Mutating a minibinder against L-ectoine synthase

The target is bacterial L-ectoine synthase: MIVISADSLRGTPREASGPGWQSTRLIVKGDGMGYSVHETTVTEGAELHLEYKQHFETNYCFAGEGEVEDVATGEVHPITPGAIYALDRHDKHVLRAIKGDLRLVCVFNPPLVGSETHNAEGSYELT

The starting binder is a helical minibinder of 76 residues: LSEMEKIFLKAAEGTGNPKLFDLMLDFAEEKGVDLDEDYKKMSKKEAADLFWEAQDKYEDEISDEDFNYFKNSTQQ

Folding the sequences together gives this model.
Amino acid sequence: MIVISADSLRGTPREASGPGWQSTRLIVKGDGMGYSVHETTVTEGAELHLEYKQHFETNYCFAGEGEVEDVATGEVHPITPGAIYALDRHDKHVLRAIKGDLRLVCVFNPPLVGSETHNAEGSYELT
Amino acid sequence: LSEMEKIFLKAAEGTGNPKLFDLMLDFAEEKGVDLDEDYKKMSKKEAADLFWEAQDKYEDEISDEDFNYFKNSTQQ
Repeated sequence: MIVISADSLRGTPREASGPGWQSTRLIVKGDGMGYSVHETTVTEGAELHLEYKQHFETNYCFAGEGEVEDVATGEVHPITPGAIYALDRHDKHVLRAIKGDLRLVCVFNPPLVGSETHNAEGSYELT
Repeated sequence: LSEMEKIFLKAAEGTGNPKLFDLMLDFAEEKGVDLDEDYKKMSKKEAADLFWEAQDKYEDEISDEDFNYFKNSTQQ
């Protein structure tokens, strides 16, 4: 049984960030679950251009208001608390935080790897 | 380095993959895109299309995670 809180991971290598986003890795590849689980915050006004060809991603919004754009179709879907969106075709997409910070639970199957390479604070990089 | 080359270098260093910087400079040259004259004038959409084309070209060299970090770091 694995029990872990985002607060217990503050200031650890489980945290990663970049311009306009922060993520905490709650479940990682080494946990053997066959997926990874992340708590991600997208700063209000940030726009992220994303594609994951090697993973399915399912996202549940629990705070903030934003939108996800399907690049292939140009369709734009509002994202508010309670919404799920899933990249079931490894879709190229744009994620926008519009009103308040967008807060997501993100699930990747198979799990993401290389998470130690995206530490925005140079002194906190793992190698 | 020019102002935009410094931004690309910093973004590539953030990935932990310095090869990404050289690959992007080579890609911009191949497409005839000057980073300081042409890229600075691009809309977010035009820049994203350029980066997605590069991401497809270098998919065997650079992971999607590293490329996502890179392109979003240069567009902020």

The site centres on the target's stretch from E47 to K53, a strand running into a loop, which offers both side chains and exposed backbone. Around it lie target P19, W21, V71, K92, L112 and H118. The binder's helix 3 sets W52 against target H49, E51, V71 and K92, while helix 4 runs along the central stretch and reaches toward target P19 and W21.

All structures and outcomes here are computed predictions that no measurement has verified. Each trial is compared with the parent sequence, meaning the best design up to that point.

Trial 1. The predicted verdict on E13Y is a large loss. Binder E13 sits in helix 1 and only grazes target E125, yet with tyrosine there the binder can no longer be placed reliably. So marginal a contact does not explain the result. The starting design remains the parent sequence.

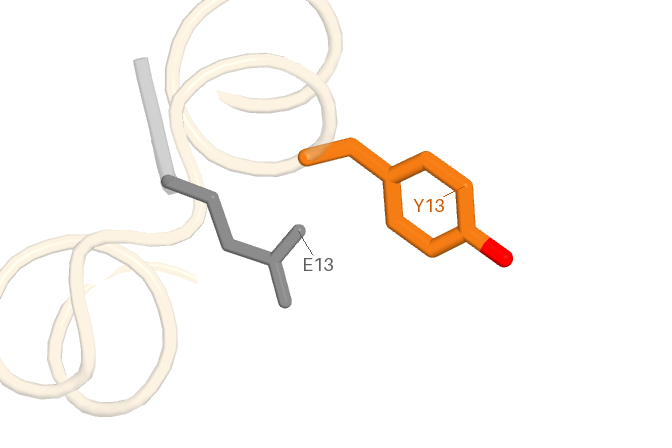
E13Y is laid onto the earlier design's pose, with the old side chain gray and the new one orange; target residues, blue in close-ups, are too distant to be drawn. Here and below, any dashes link polar atoms that lie close in one sampled model; some don't hold up in repeat predictions, and the text doesn't count them.

Trial 2. Predicted affinity for N72L+Q76R is compromised. Binder N72, in helix 4, hydrogen-bonds to the backbone of target H49, and Q76, in the tail, to that of target E47. Leucine lies against target W21, L48 and L50 and makes a backbone hydrogen bond to W21, while arginine finds no lasting partner. Both original bonds disappear, as does the salt bridge from binder D56 to target K92. The new contacts apparently fail to compensate, though neither mutation can be blamed alone. Both are dropped.

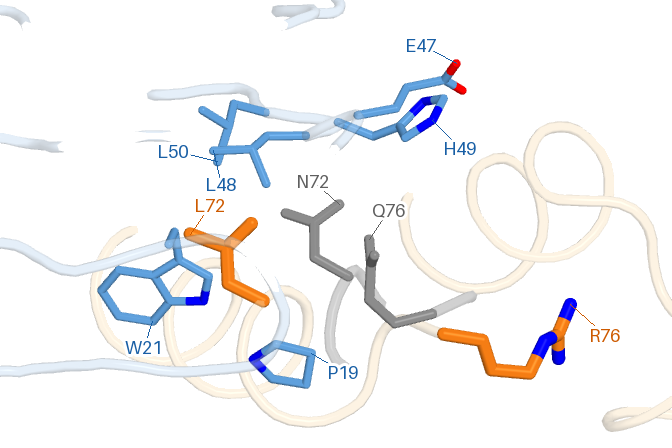
N72L+Q76R is shown with target P19, W21, E47, L48, H49 and L50.

Trial 3. A28L is expected to improve binding. This position is in the binder's helix 2, where neither alanine nor leucine keeps in contact with the target. Elsewhere, binder E65 comes to rest against target G114. The larger side chain may fill space between the binder's helices and steady the binding face, but the contacts do not establish that. A28L enters the parent sequence.

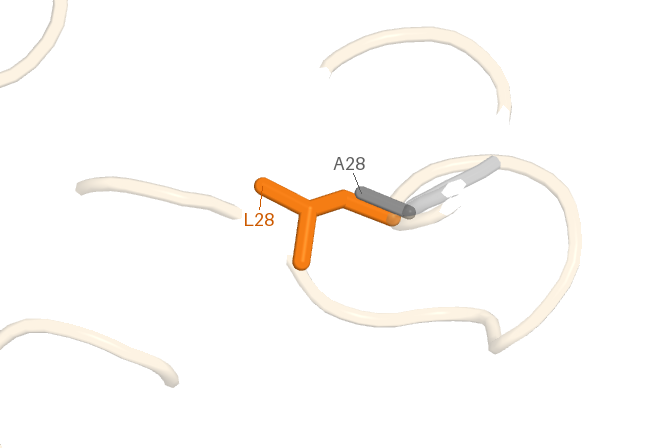
A28L is shown with no target residue near enough to draw.

Trial 4. For E65D, the computed verdict is a loss. Binder E65, in helix 4, touches target G114 and hydrogen-bonds to its backbone. Aspartate, one methylene shorter, bonds to target Y52 instead, and binder Q55 gains a bond to the backbone of target E51. Since the charge is unchanged, the likely issue is reach to the G114 loop. Glutamate stays.

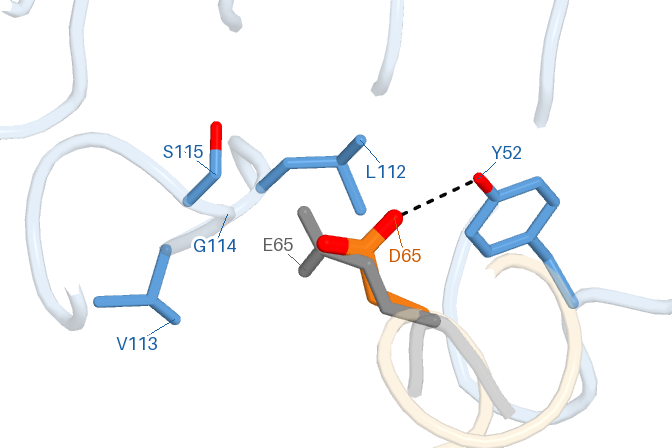
E65D is shown with target Y52 and L112 through S115.

Trial 5. Modelled affinity for N72Y is severely compromised. The binder's asparagine fits against target L48 and H49 while bonding to the H49 backbone, and the tyrosine variant has no dependable pose to compare. A bulky ring probably cannot sit so close to the strand or reproduce the amide's bond. The parent sequence keeps N72.

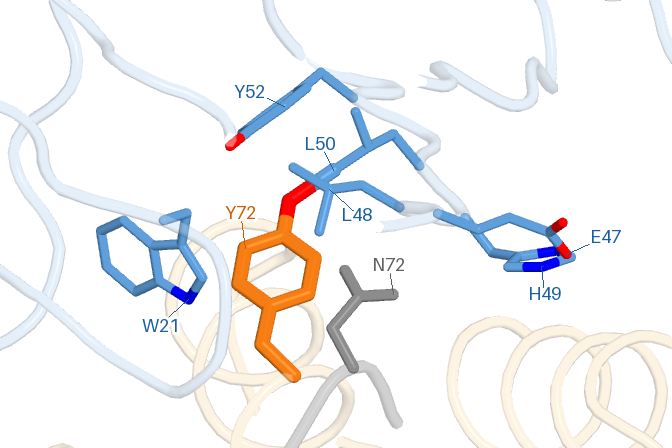
N72Y appears among target W21, E47 through L50, and Y52.

Trial 6. D64V is expected to weaken binding greatly. Binder D64, in helix 4, lies against target E51, Y52 and K53, making a salt bridge with K53 and a hydrogen bond to its backbone. Valine removes a possible repulsion from target E51, but its side chain can make neither polar interaction, and its branching suits a helix poorly. These costs may be why no convincing complex emerges. The mutation is discarded.

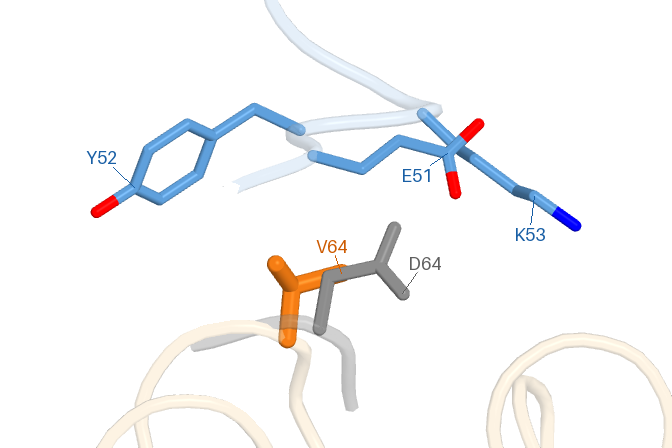
D64V is shown beside target E51, Y52 and K53.

Trial 7. K44I comes out as a predicted loss. Binder K44, in helix 3, just brushes target E47, whereas isoleucine leans on target H49. Binder K71 then loses a hydrogen bond to the H49 backbone, and binder E65 trades its packing on target G114 for L112, although binder Q55 gains a bond to the backbone of target E51. Removing a positive charge near E47, or crowding H49, could account for the cost. Lysine is retained.

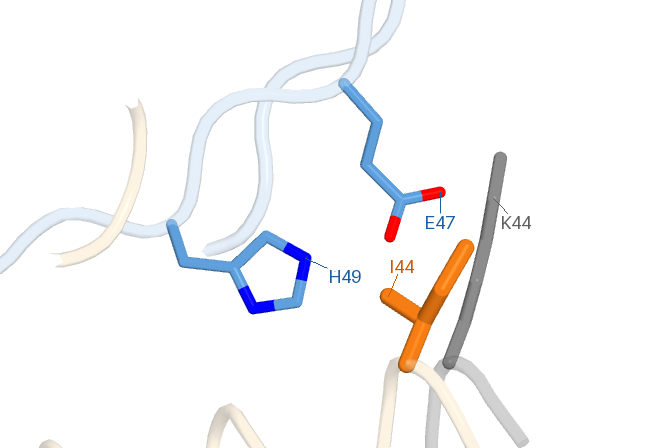
K44I is shown with target E47 and H49.

Trial 8. Computed affinity for N68Q is badly compromised. Binder N68, in the middle of helix 4, rests on target L50 and hydrogen-bonds to the backbone of target E51. Glutamine offers the same amide one methylene farther out, yet the binder's placement becomes uncertain. This suggests that the gap between helix and target backbone suits only the shorter side chain. N68 stays.

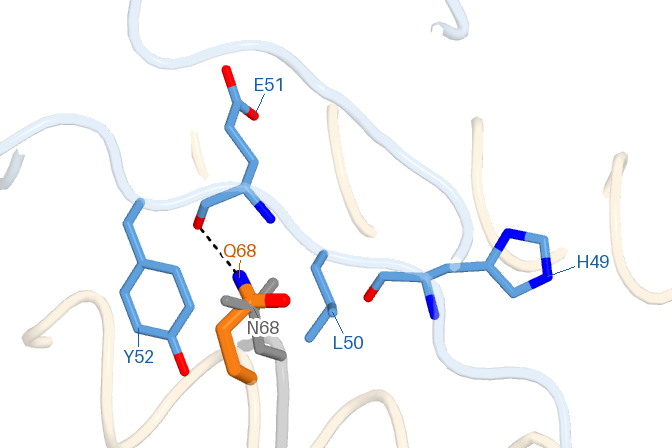
N68Q appears alongside target H49, L50, E51 and Y52.

Trial 9. D56R+Q76H is expected to weaken binding sharply. In the parent sequence, D56 of helix 3 forms a salt bridge with target K92, despite the like charge of target E51 nearby, and binder Q76 touches target P19. The variant yields no trustworthy pose. Arginine might suit E51 but would also face the target's K53 and K92, so repulsion is plausible, though its effect cannot be separated from the histidine's. Neither mutation is kept.

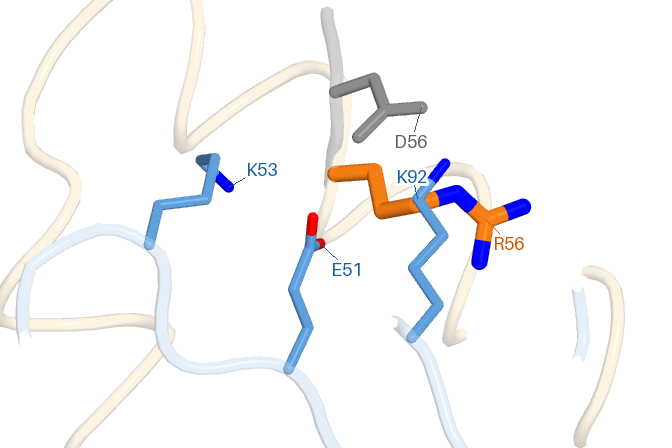
D56R is laid onto the earlier design's pose, with target E51, K53 and K92.

Trial 10. The modelled verdict on N68F+S73M is a large loss. Phenylalanine cannot supply the side-chain bond from binder N68 to the backbone of target E51, and methionine adds bulk where binder S73 meets target P19. There is no reliable complex to inspect. Trial 8 makes position 68 the stronger suspect, but S73M is not tested alone. The parent sequence is unchanged.

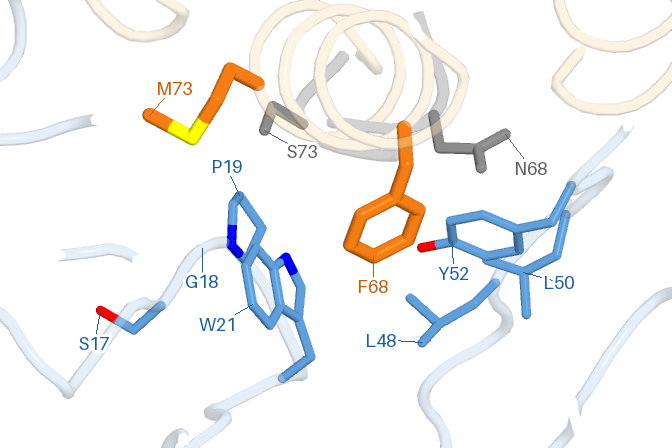
N68F+S73M is shown with target S17, G18, P19, W21, L48, L50 and Y52.

Trial 11. Predicted affinity for N72S is reduced. The binder's serine only skims target P19, W21 and L48, and the bond to the backbone of target H49 is gone. Binder E65 gains a salt bridge with target R25 but stops resting on target G114. Serine is polar but seems too short, so this position appears to want both the reach and the hydrogen bonding of asparagine, which stays.

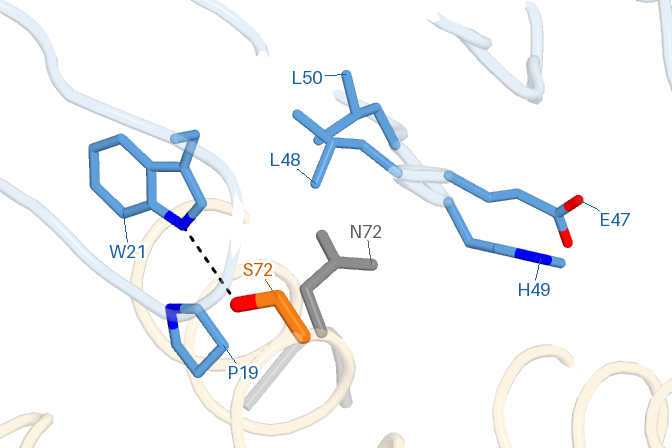
N72S appears with target P19, W21 and E47 through L50.

Trial 12. N68L is expected to weaken binding severely. Leucine is close to asparagine in size and might suit target L50, but its side chain cannot bond to the backbone of target E51, and the binder finds no well-defined position. Taken with N68Q, this implies that neither similar size nor an amide is enough alone. Asparagine is retained.

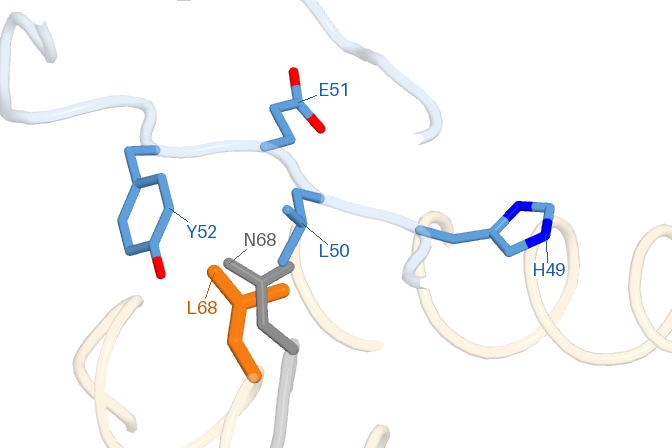
N68L is shown next to target H49, L50, E51 and Y52.

Trial 13. For K71L, the predicted verdict is a gain. Binder K71, in helix 4, lies against target H49 and bonds to its backbone; leucine keeps the packing without the bond. Binder Q55 now bonds to the backbone of target E51 and touches target K53, and binder K45 pairs with target E69. Binder D64 draws away from the like-charged target E51, while binder D56 loses its bridge to target K92. A helix-friendly hydrophobic side chain may cover the histidine better, though the surrounding rearrangement could matter as much. K71L is carried forward.

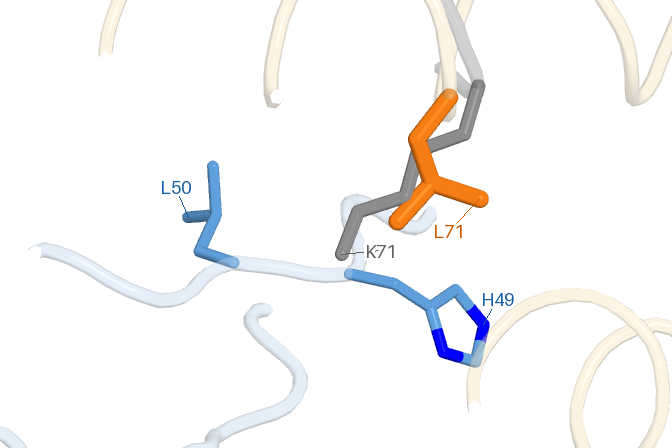
K71L is shown with target H49 and L50.

Trial 14. Modelled affinity for S73Y+Q75N is improved. Binder residue 73 meets target P19 before and after, and residue 75, in the tail, remains in only glancing contact with target H49. The bridge from binder K45 to target E69 is lost. Aromatic rings often stack well on proline, which makes tyrosine an attractive explanation, but this trial cannot divide the credit. Both mutations join the parent sequence.

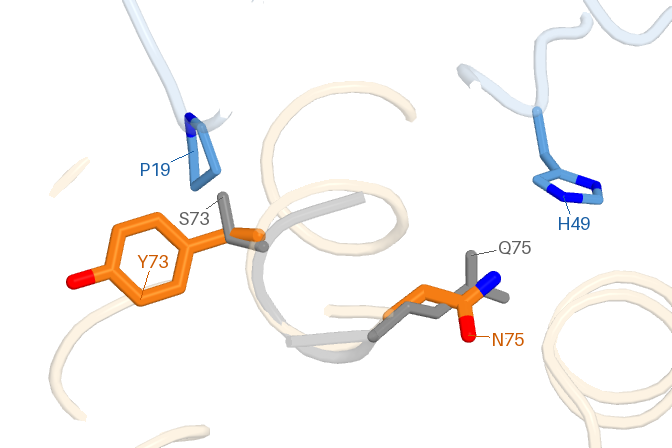
S73Y+Q75N appears with target P19 and H49.

Trial 15. F51M is expected to strengthen binding. Neither side chain at this helix 3 position engages the target steadily. Along the same helix, binder K44 settles against target E47 and H49, while binder W52 loses contact with target L50. The effect looks indirect, with flexible methionine perhaps letting the helix seat differently. F51M is adopted.

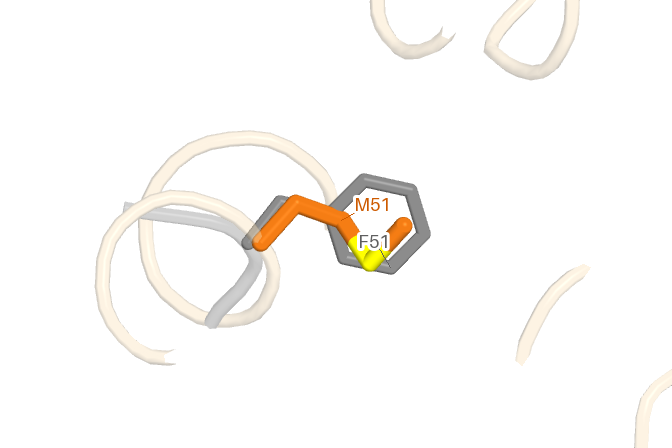
F51M is shown with no target residue within drawing distance.

Trial 16. D64E comes out as a large predicted loss. In the current parent sequence, D64 lies against target Y52, K53 and Q54 and bonds to the backbone of K53 and Q54. Glutamate preserves all of this. The losses are in helix 3, where binder Q55 lets go of target E51 and K53, and binder E59 loses a salt bridge with K53. The extra methylene may hold the local bonds at the price of displacing those neighbours. Aspartate stays.

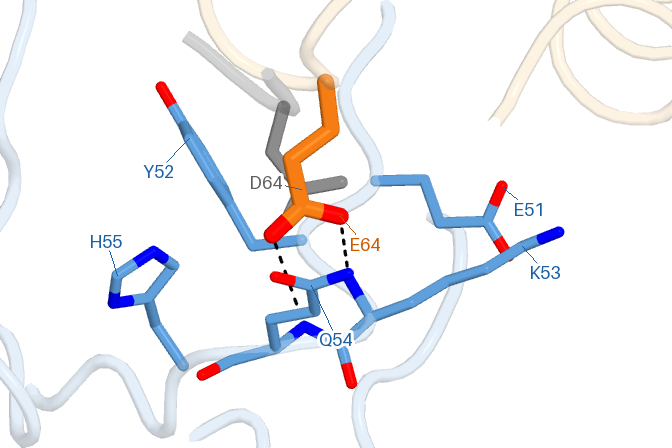
D64E is shown beside target E51 through H55.

Trial 17. Computed affinity for E65Y is compromised. Binder E65 now forms a salt bridge with target R25, rests on target L112 and bonds to the backbone of target G114. Tyrosine hydrogen-bonds to R25 and touches L112 and G114, but gives up the charge pair and the backbone bond. The pose shifts, bringing binder D64, N68 and Y73 against target H55, Y52 and G18, respectively. The added packing apparently cannot replace the polar interactions, and the mutation is dropped.

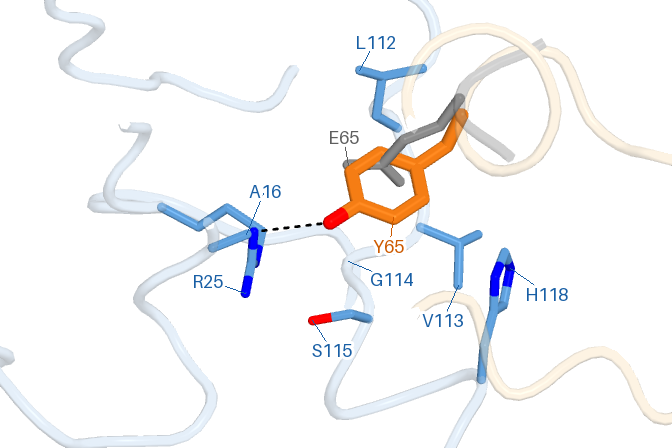
E65Y appears with target A16, R25, L112 through S115, and H118.

Trial 18. Y73L is expected to weaken binding. Leucine still meets target P19, but binder Q76 loses that proline, binder Y69 moves from target W21 to G18, and binder K44 leaves target E47, although binder E59 gains packing against target K53. The flat ring seems to position this end of the helix better than a branched aliphatic side chain does. Tyrosine is kept.

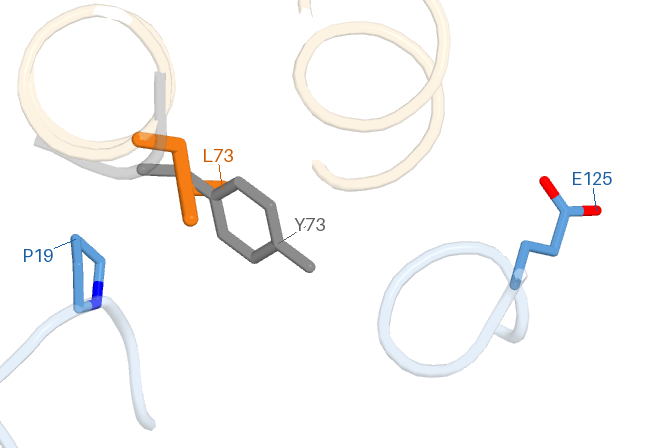
Y73L is shown with target P19 and E125.

The best design overall comes from trial 15 and carries A28L+F51M+K71L+S73Y+Q75N. It is predicted to bind far better than the starting design, and its interface is modelled with confidence.

Its sequence is: LSEMEKIFLKAAEGTGNPKLFDLMLDFLEEKGVDLDEDYKKMSKKEAADLMWEAQDKYEDEISDEDFNYFLNYTNQ

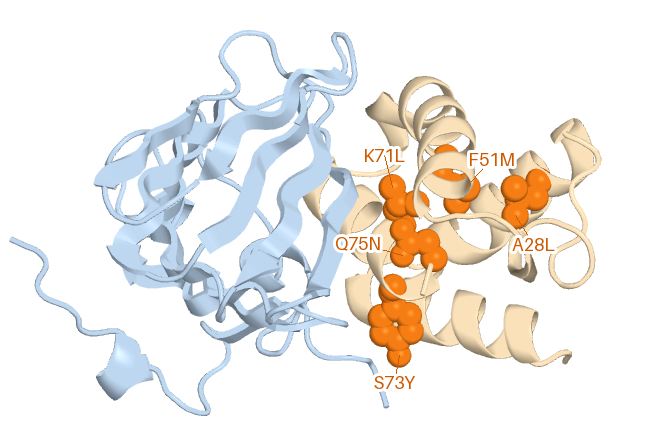
The whole final complex is shown with the target pale blue, the binder pale orange and the side chains that differ from the start as orange spheres.

Against this target, the predictions favor short polar side chains on helix 4 that hydrogen-bond to exposed backbone: binder D64 to target K53 and Q54, N68 to target E51, and N72 to target H49. Every replacement tried at these positions lowers predicted binding, even the conservative D64E and N68Q. Binder position 65 does best with glutamate, whose length and charge appear to let it engage both target R25 and the G114 backbone.

Around these anchors, the predictions favor leucine at binder position 71, against target H49, and tyrosine over leucine at 73, against target P19. Binder W52 covers target H49, E51, V71 and K92, and binder Y69 meets target W21, though neither is tested by mutation. The binder's acidic D56 and E59 complement target K53, and lysine is preferred to isoleucine at position 44, beside target E47. Binder L28 and M51 seem to help from outside the interface.

The changes to avoid, on these predictions, are resizing the polar anchors, exchanging their hydrogen bonds for hydrophobic bulk and, less certainly, placing positive charge near target K53 and K92. Peripheral positions also need care, as the large, unexplained predicted loss from E13Y shows.